# Replacements in an antibody Fv against an HTH cro/C1-type protein

Our target was an HTH cro/C1-type domain-containing protein from Pseudomonadota: MNFILLDDTDVSQAYATYLRELRQRAKLSRAALAERSCVPAATIKKFELTGQISFRQLLLLWQTLDSLDRLYQLTQSNNARITTPSSIDEVLKDEF

We started from this Fv, with its heavy chain (HC) and light chain (LC) each numbered sequentially: VH: QVQLVQSGAEVKKPGASVKVSCKGSGYTFTDYGIHWVRQAPGQRLEWIGEINPYNGNAYYNQKFKGRVTLTVDISASTAYMELSSLRSEDTAVYYCARPLTPVPGSGDLDVWGQGTLVTVSS VL: DVVMTQSPLSLPVTPGEPASISCRSSQSLLDDDGKTFLNWYLQKPGQSPQLLIYGVSDRASGVPDRFSGSGSGTDFTLKISRVEAEDVGVYYCMQHYRLPFTFGQGTKVEIK

A model of the two together, with the target as the first chain:
């Protein structure tokens, strides 16, 4: 069984690739994205080429091109996905 | 068929506000941004701003700073443009438009509403 | 703001003859990715604008091949190889490189 080990560089590059693709499909220049996001165009270029950006600026780009709800839900993943029975009695009522 | 259908013509006095609606049909409303463009009589087209229904973000031409508000009602598949503190030079046809691509923000405005005449007269 | 300047502003044509419209931007519309953010629109009399050309040279769906766009950087051209009566209206170039998006003054094409 092969194991894939991701490090911070791998994830940073994946985020850079993802957001660059969203910008390009939207047909936004880096200048236009900078104006919308309040992230300098030079910072966007550096991020797209290297994966390097501050977390706050990543959130500003994400907020502009996607939805922060998706990132927020990563911190909430266990709260809403599994219906936890309120009691043993509730489990037993499901008769199968 | 993809359509944008706008609300009817309005006559307003200076200082009033106007709210123009733009209902999208025939497509997934939250997949595309909605842009607003106006054209005063005999003048060029002028971009007002855009709103992304997916995340609710709006972006404005600074010329209209503080006077324009873009909103959406996703359940009604409808975008709104509200322009306040109306002046006679705000007399124009107001258009909503949707881009070609189903991601934020392109100026490739493919589908246009029929336009809404707003007349501001004293 | 990026200023878009069209010439001529009025273009009377004879059907069957070519037409050419120039558009110049006050700054380059070319991004580091090699993409150029210039579109052409036609507004026929009494109608909403319609997209003709995006990305300098790409025709929108349903646009006849007699329409072609070309140019680079700051200088752009729309050509109509053989003008037809249905081609009358006002042609606008538009940049979406920077906010706010801006349009040229328009070129009114009419049958003489």
């Amino acid at each position: 069984m092969n194991f894939i080990l991701l490090d911070d560089t791998d994830v940073s590059q994946a985020y850079a690739t993802y957001l660059r693709e969203l910008r390009q499909r939207a047909k936004l220049s880096r200048a236009a994205l900078a104006e919308r996001s309040c992230v300098p165009a030079a910072t966007i270029k550096k991020f797209e080429l290297t994966g390097q950006i501050s977390f706050r600026q990543l959130l500003l780009l994400w907020q502009t091109l996607d939805s922060l709800d998706r990132l927020y839900q990563l911190t909430q993943s266990n709260n809403a996905r599994i219906t936890t029975p309120s009691s043993i009695d509730e489990v037993l009522k499901d008769e199968f | 068929q993809v359509q944008l259908v706008q609300s009817g013509a309005e006559v307003k006095k200076p200082g009033a506000s106007v709210k123009v609606s733009c209902k999208g049909s025939g497509y997934t409303f939250t997949d595309y941004g909605i842009h607003w463009v106006r054209q005063a009589p005999g003048q060029r087209l002028e971009w007002i701003g855009e709103i992304n229904p997916y995340n609710g973000n709006a972006y404005y031409n600074q010329k209209f700073k503080g006077r324009v508000t873009l909103t959406v009602d996703i359940s009604a598949s409808t975008a709104y443009m509200e322009l306040s503190s109306l002046r006679s030079e705000d007399t124009a046809v107001y258009y909503c438009a949707r881009p070609l691509t189903p991601v934020p923000g392109s100026g490739d405005l493919d589908v246009w509403g029929q336009g809404t005449l707003v007349t501001v007269s004293s | 703001d990026v200023v878009m300047t069209q010439s001529p502003l009025s273009l009377p044509v004879t059907p069957g003859e070519p037409a050419s419209i120039s558009c110049r931007s006050s700054q380059s519309l070319l991004d580091d990715d090699g993409k150029t953010f210039l579109n052409w629109y036609l507004q026929k009399p009494g109608q909403s604008p319609q997209l003709l050309i995006y990305g300098v040279s790409d025709r929108a769906s349903g646009v006849p091949d007699r329409f072609s766009g070309s140019g680079s950087g700051t200088d752009f051209t729309l050509k109509i190889s053989r003008v037809e009566a249905e081609d009358v209206g006002v042609y606008y170039c538009m940049q979406h490189y920077r906010l706010p998006f801006t349009f040229g003054q328009g070129t009114k094409v009419e049958i003489k």

Every structure and binding effect here was computed, and none was measured.

## Trial 1: HC Tyr59→Gln + HC Pro104→Tyr + LC Tyr97→Thr

Before these replacements, HC Tyr59 rested against target Arg36, and HC Pro104 grazed target Ala26. LC Tyr97 lay on target Ser29 and Ala31, with backbone hydrogen bonds to Ser29 and Ala32.

So here was the deal: this variant was predicted to bind far worse than the starting design. No reliable pose emerged. Losing the tyrosine packing may have hurt, but no single replacement could be blamed.

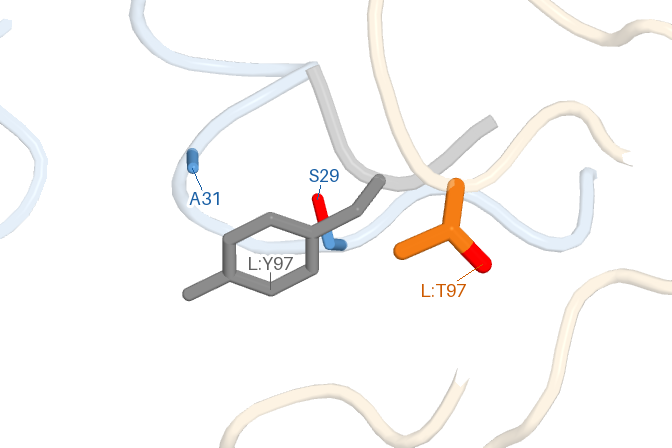
LC Tyr97→Thr beside target Ser29 and Ala31, with the old side chain gray, the new one orange and target residues blue. In every panel, a dashed line is a polar contact in that particular model; only those that persist from model to model count as bonds in the text.

## Trial 2: HC Asp108→Arg + LC Asp33→Phe

HC Asp108 formed a salt bridge with target Lys27. LC Asp33 paired with target Arg20, Arg23 and Arg30 and hydrogen-bonded to Gln24, close to the like-charged Glu48.

The variant was predicted to engage the target far less strongly than the starting design did. It could not be placed with confidence, plausibly because both replacements removed acids facing positive charges.

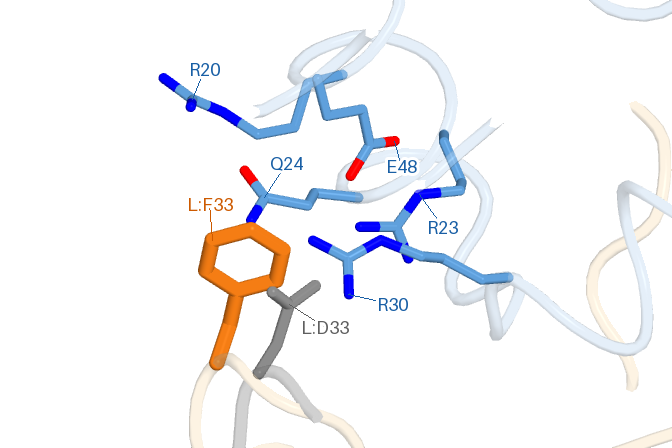
LC Asp33→Phe among target Arg20, Arg23, Gln24, Arg30 and Glu48.

## Trial 3: HC Tyr54→Phe + HC Ser106→Thr + LC Asp33→Leu

HC Tyr54 lay against target Asp66 and Ser67, hydrogen-bonding to the former. HC Ser106 touched target Ala26 and Lys27, sharing a backbone hydrogen bond with Ala26. LC Asp33 faced the target's arginine cluster.

Binding-wise, the prediction was severely impaired. There was no dependable pose to inspect, though stripping the charge from LC position 33 was again a suspect.

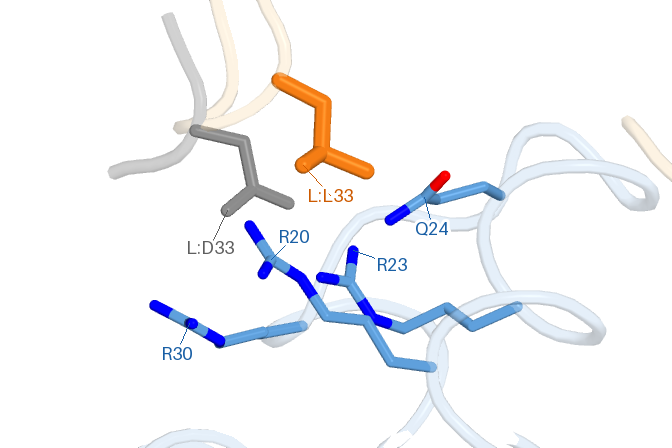
LC Asp33→Leu with target Arg20, Arg23, Gln24 and Arg30.

## Trial 4: HC Thr101→Asp + LC Arg98→His + LC Leu99→Lys

HC Thr101 hydrogen-bonded to the backbone of target Arg25. LC Arg98 formed a salt bridge with target Glu35, and LC Leu99 leaned on target Glu35 and Arg36.

When these replacements went in, what we saw was far looser predicted binding, with no trustworthy pose. Histidine may have forfeited the salt bridge, and lysine may have repelled target Arg36.

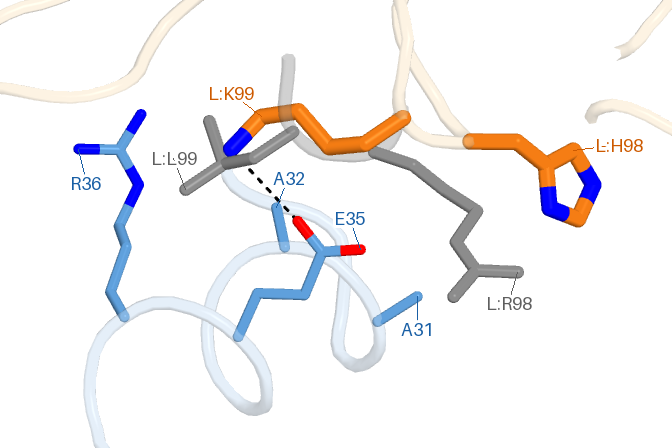
LC Arg98→His + LC Leu99→Lys near target Ala31, Ala32, Glu35 and Arg36.

## Trial 5: HC Val103→Tyr

HC Val103, in CDR-H3, sat against target Arg25 and Ala26.

Here was the deal with tyrosine: predicted binding stayed about the same. The ring reached target Leu65 and Asp66 instead, with hydrogen bonds to their backbone, apparently an even trade. The starting design remained the best design so far.

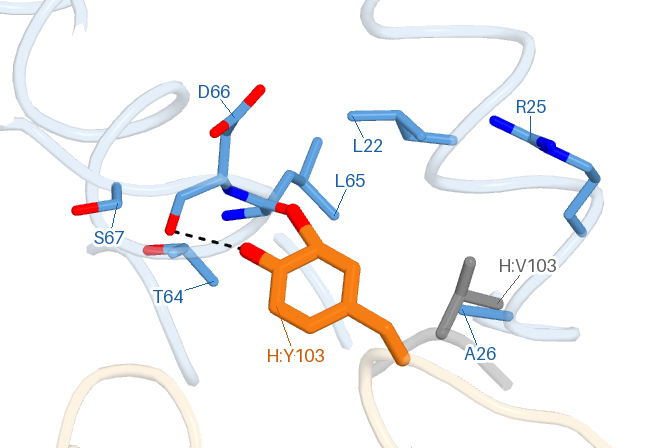
HC Val103→Tyr with target residues including Arg25, Ala26, Leu65 and Asp66.

## Trial 6: LC Asp33→Glu + LC Phe37→Tyr

In CDR-L1, LC Asp33 met the target's arginines, while LC Phe37 covered target Lys27, Leu28 and Ser29.

This variant was predicted to engage the target more strongly than the starting design did, and both replacements were carried forward. LC Glu33 kept the salt bridges and added packing against target Arg30, while LC Tyr37 covered the same residues as before. Glutamate's longer reach may have helped, but neither replacement was tested alone, and contacts elsewhere shifted too.

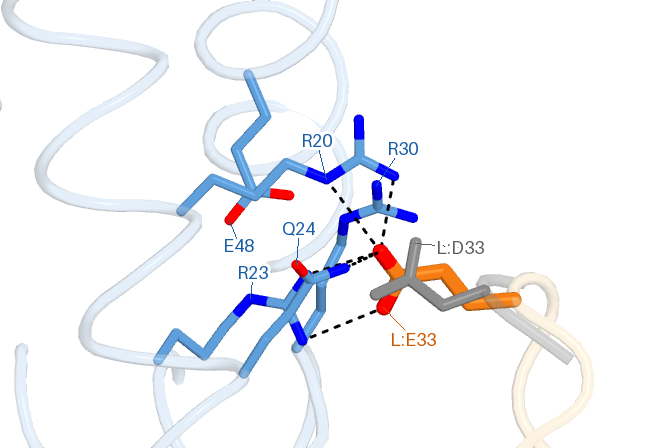
LC Asp33→Glu among target Arg20, Arg23, Gln24, Arg30 and Glu48.

## Trial 7: HC Asn55→Val

HC Asn55, in CDR-H2, hydrogen-bonded to the backbone of target Gln63, Thr64 and Asp66.

Binding-wise, the valine variant was predicted to be impaired relative to the best design so far. Valine only brushed this stretch, and neighbouring HC Tyr54 and HC Asn57 lost hydrogen bonds as well. The amide had probably anchored the loop.

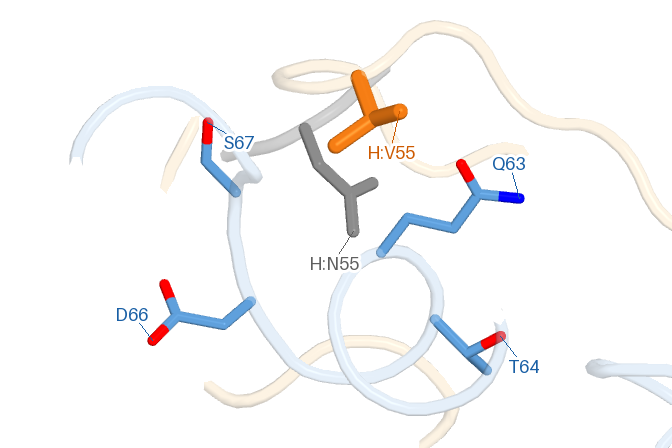
HC Asn55→Val beside target Gln63, Thr64, Asp66 and Ser67.

## Trial 8: LC Leu99→Trp

LC Leu99, in CDR-L3, nestled against target Glu35 and Arg36, its backbone hydrogen-bonded to Glu35.

With tryptophan in place, we saw looser computed binding. The packing survived, but the hydrogen bond disappeared and CDR-H3 contacts rearranged, suggesting that the bulky ring disturbed the fit.

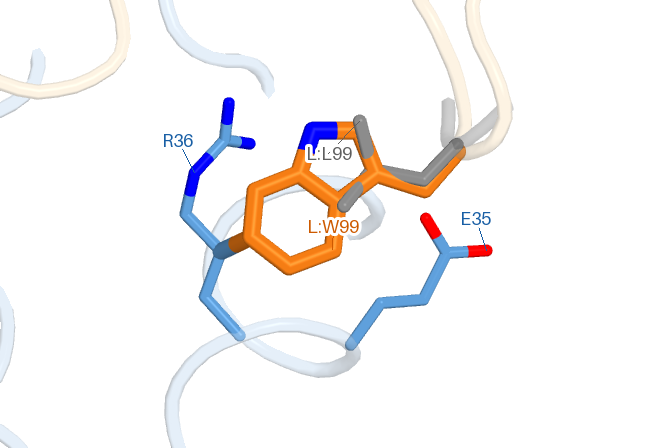
LC Leu99→Trp with target Glu35 and Arg36.

## Trial 9: HC Leu109→Phe

HC Leu109, in CDR-H3, had no lasting contact with the target.

So here was the deal with phenylalanine: it was predicted to bind better, and it joined the best design so far. It made no lasting contact either, so the contacts did not explain the gain. It might have supported the loop from within the antibody.

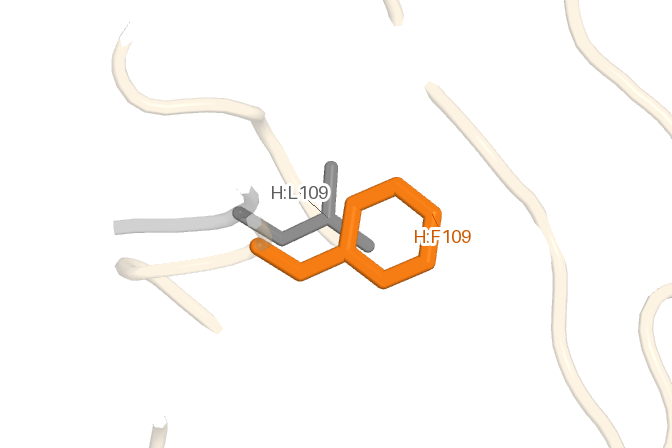
HC Leu109→Phe, with no target residue close enough to draw.

## Trial 10: HC Gly33→Trp + HC Ser106→Ala

HC Gly33, in CDR-H1, had no persistent partner, and HC Ser106 now rested on target Lys27.

As modelled, the variant engaged the target less strongly than the best design so far did. HC Trp33 reached target Arg36, and HC Ala106 made a backbone hydrogen bond with target Ala26. However, CDR-H2 lost hydrogen bonds to target Thr64 and Asp66, perhaps because the tryptophan crowded it.

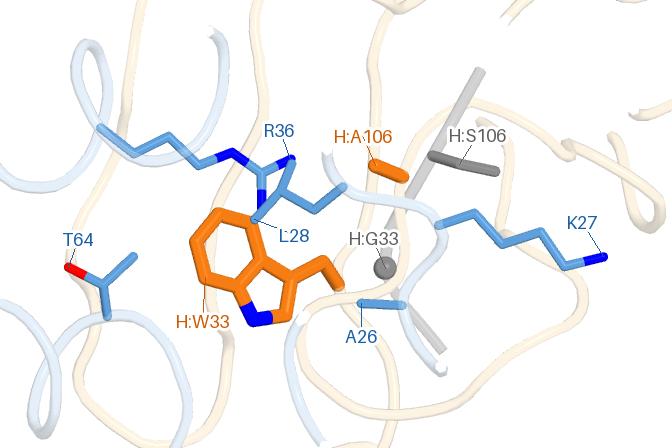
HC Gly33→Trp + HC Ser106→Ala with target Ala26, Lys27, Leu28, Arg36 and Thr64.

## Trial 11: HC Val103→Tyr + LC His96→Ser

By now, HC Val103 only skimmed target Ala26, and LC His96 just reached target Lys27.

In terms of predicted binding, this variant was impaired. HC Tyr103 made only glancing contacts, LC Ser96 made no steady ones, and HC Thr101 let go of target Ala26. Since the tyrosine had been neutral earlier, suspicion fell on losing the histidine, although the background had changed.

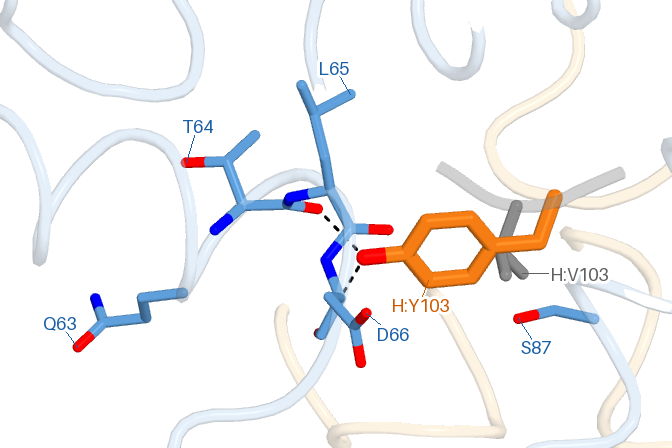
HC Val103→Tyr near target Gln63, Thr64, Leu65 and Asp66, with the old binder laid onto the new pose.

## Trial 12: HC Gly33→Trp + HC Pro104→Gly

HC Gly33 still lacked a partner, whereas HC Pro104 was tucked against target Ala26, Leu28 and Leu65.

Introducing this pair gave us looser predicted binding. HC Trp33 again met target Arg36 as CDR-H2 lost hydrogen bonds, and HC Gly104 scarcely reached target Ala26. Giving up proline's nonpolar surface and rigidity probably contributed.

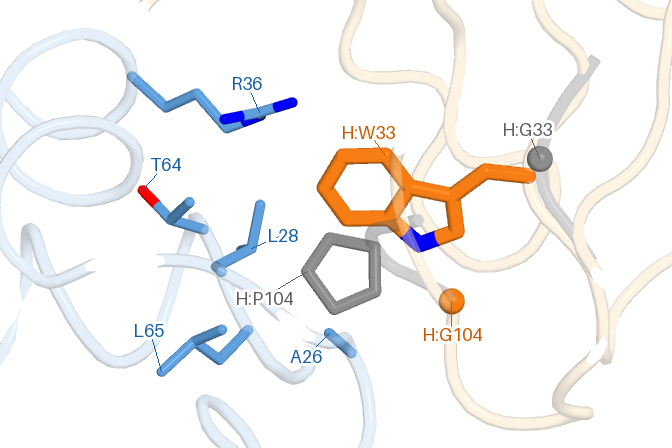
HC Gly33→Trp + HC Pro104→Gly with target Ala26, Leu28, Arg36, Thr64 and Leu65.

## Trial 13: HC Tyr54→Arg + LC Tyr37→Phe

HC Tyr54 lay on target Asp66 and Ser67, hydrogen-bonded to Asp66. LC Tyr37 covered target Leu28 and Ser29.

The deal this time was worse predicted binding. LC Phe37 kept the same packing, but HC Arg54 found no stable partner, even in the acidic target Asp66. That made losing HC Tyr54 the likelier cause.

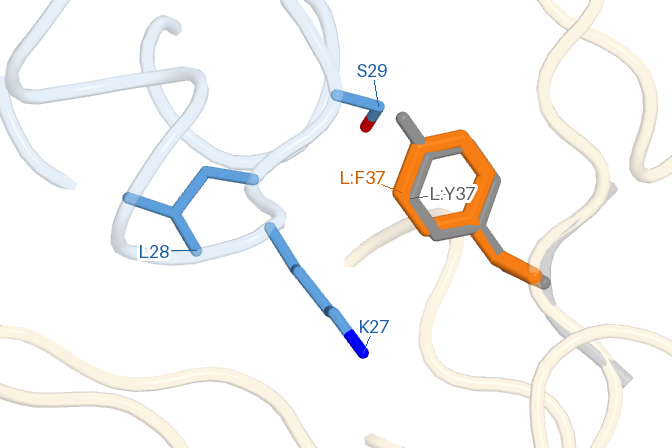
LC Tyr37→Phe beside target Lys27, Leu28 and Ser29.

## Trial 14: LC Arg98→Ser

LC Arg98 held a salt bridge with target Glu35.

The serine variant was expected to engage the target less strongly than the best design so far did. Short and uncharged, serine hardly reached target Glu35. With no other contacts changing, the missing salt bridge was the probable reason.

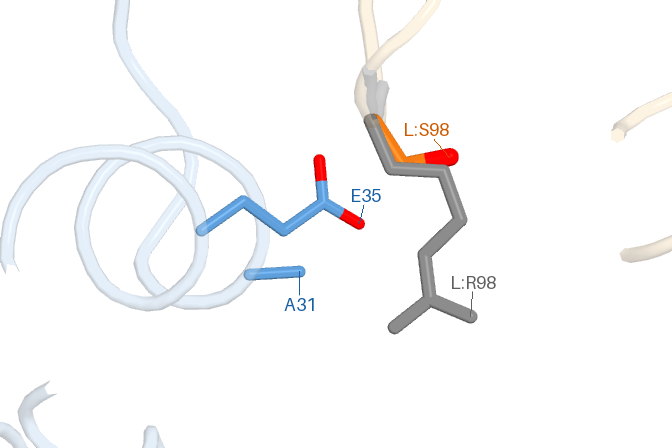
LC Arg98→Ser with target Ala31 and Glu35.

## Trial 15: HC Tyr54→Glu + HC Asn55→Leu + LC Glu33→Asp

HC Tyr54 and HC Asn55 supplied hydrogen bonds around target Asp66. LC Glu33 paired with target Arg23 and Arg30 and hydrogen-bonded to Gln24.

Binding-wise, the variant was predicted to be greatly impaired. HC Glu54 lost contact, possibly repelled by target Asp66, and HC Leu55 offered only packing. LC Asp33 retained just the bridge to target Arg23. Losses on both chains likely added up.

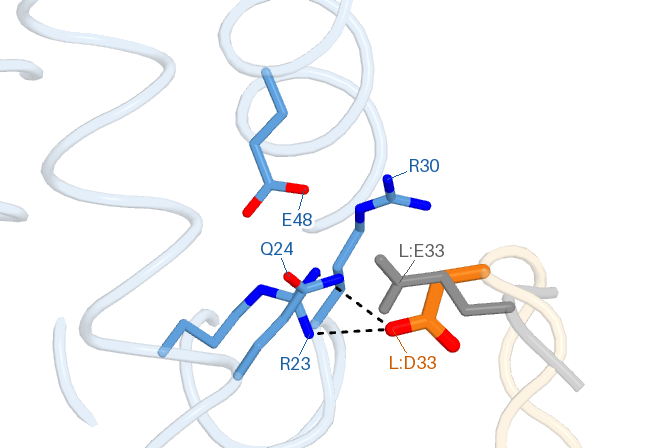
LC Glu33→Asp among target Arg23, Gln24, Arg30 and Glu48.

## Trial 16: HC Ser106→Ala

HC Ser106, in CDR-H3, leaned against target Lys27.

When alanine went in alone, we saw looser modelled binding. It settled on target Ala26 instead, while HC Thr101 lost its hold there and HC Asn55 lost its hydrogen bond to target Thr64. New CDR-H3 contacts apparently did not compensate.

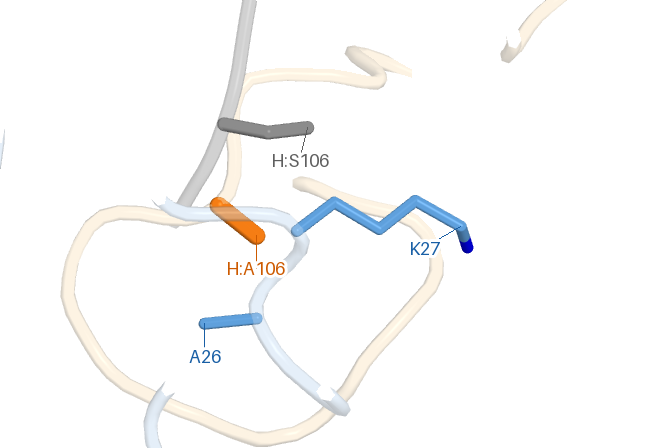
HC Ser106→Ala beside target Ala26 and Lys27.

## Trial 17: HC Glu50→Asp + HC Val103→Trp + HC Ser106→Ala

HC Glu50 formed a salt bridge with target Arg36, HC Val103 grazed target Ala26, and HC Ser106 touched target Lys27.

So here was the deal: this variant was predicted to bind better, and all three replacements were kept. HC Asp50 preserved the bridge, and HC Trp103 lay across target Thr64 and Leu65. HC Ala106 touched target Lys27 and made a backbone hydrogen bond with Ala26. Tryptophan's broad surface may have outweighed hydrogen bonds lost elsewhere, but its share was not isolated, and alanine alone had been unfavorable.

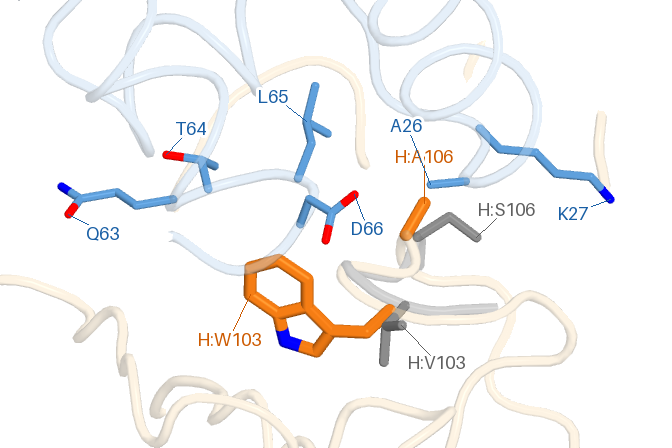
HC Val103→Trp + HC Ser106→Ala with target residues including Ala26, Lys27, Thr64 and Leu65.

## Trial 18: LC Glu33→Trp

LC Glu33 formed salt bridges with target Arg20, Arg23 and Arg30 and a hydrogen bond with Gln24.

The tryptophan variant was predicted to engage the target far less strongly than the best design so far did. Its ring touched target Arg20, Gln24, Arg30 and Glu48, but those polar bonds vanished. Packing seemingly could not substitute for charge.

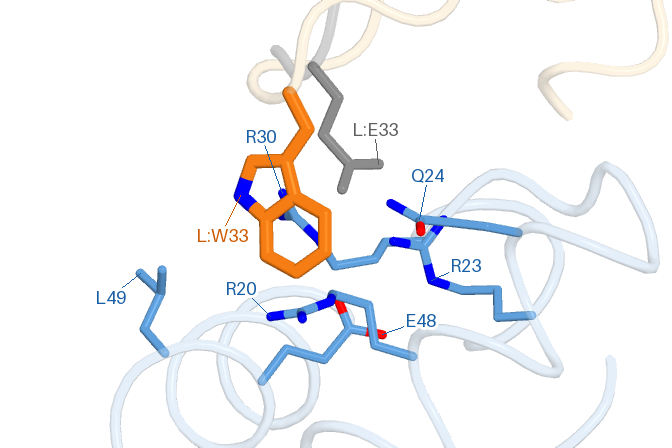
LC Glu33→Trp among target Arg20, Arg23, Gln24, Arg30, Glu48 and Leu49.

## The final design and what the target wanted

The overall best came from trial 17 and was predicted to bind far better than the start, with a confidently modelled interface. It carried HC Glu50→Asp + HC Val103→Trp + HC Ser106→Ala + HC Leu109→Phe + LC Asp33→Glu + LC Phe37→Tyr.

Its sequence was: VH: QVQLVQSGAEVKKPGASVKVSCKGSGYTFTDYGIHWVRQAPGQRLEWIGDINPYNGNAYYNQKFKGRVTLTVDISASTAYMELSSLRSEDTAVYYCARPLTPWPGAGDFDVWGQGTLVTVSS VL: DVVMTQSPLSLPVTPGEPASISCRSSQSLLDDEGKTYLNWYLQKPGQSPQLLIYGVSDRASGVPDRFSGSGSGTDFTLKISRVEAEDVGVYYCMQHYRLPFTFGQGTKVEIK

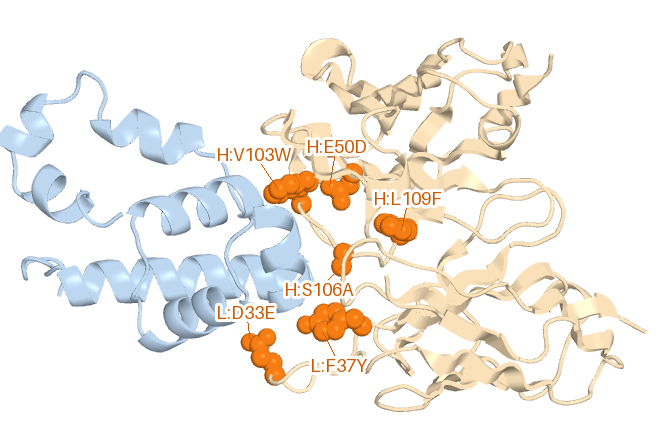
The final complex, with the target pale blue, the binder pale orange and side chains differing from the start as orange spheres.

Above all, the predictions favored complementary charge. That meant an acid at LC position 33, glutamate in the best design, facing target Arg20, Arg23 and Arg30, and LC Arg98 facing target Glu35. Other acids completed the pattern: LC Asp32 met target Arg30 and Lys45, HC Asp50 met target Arg36, and HC Asp108 met target Lys27.

They also favored the amide of HC Asn55 against the target's backbone, leucine over tryptophan at LC position 99, and phenylalanine at HC position 109. Rings at HC positions 54, 59, 103 and 104 and LC positions 37 and 97 supplied packing, though their support came from combined replacements.

The predictions argued against hydrophobic residues at LC position 33 or HC position 55, against HC Ser106→Ala on its own and, more tentatively, against tryptophan at HC position 33.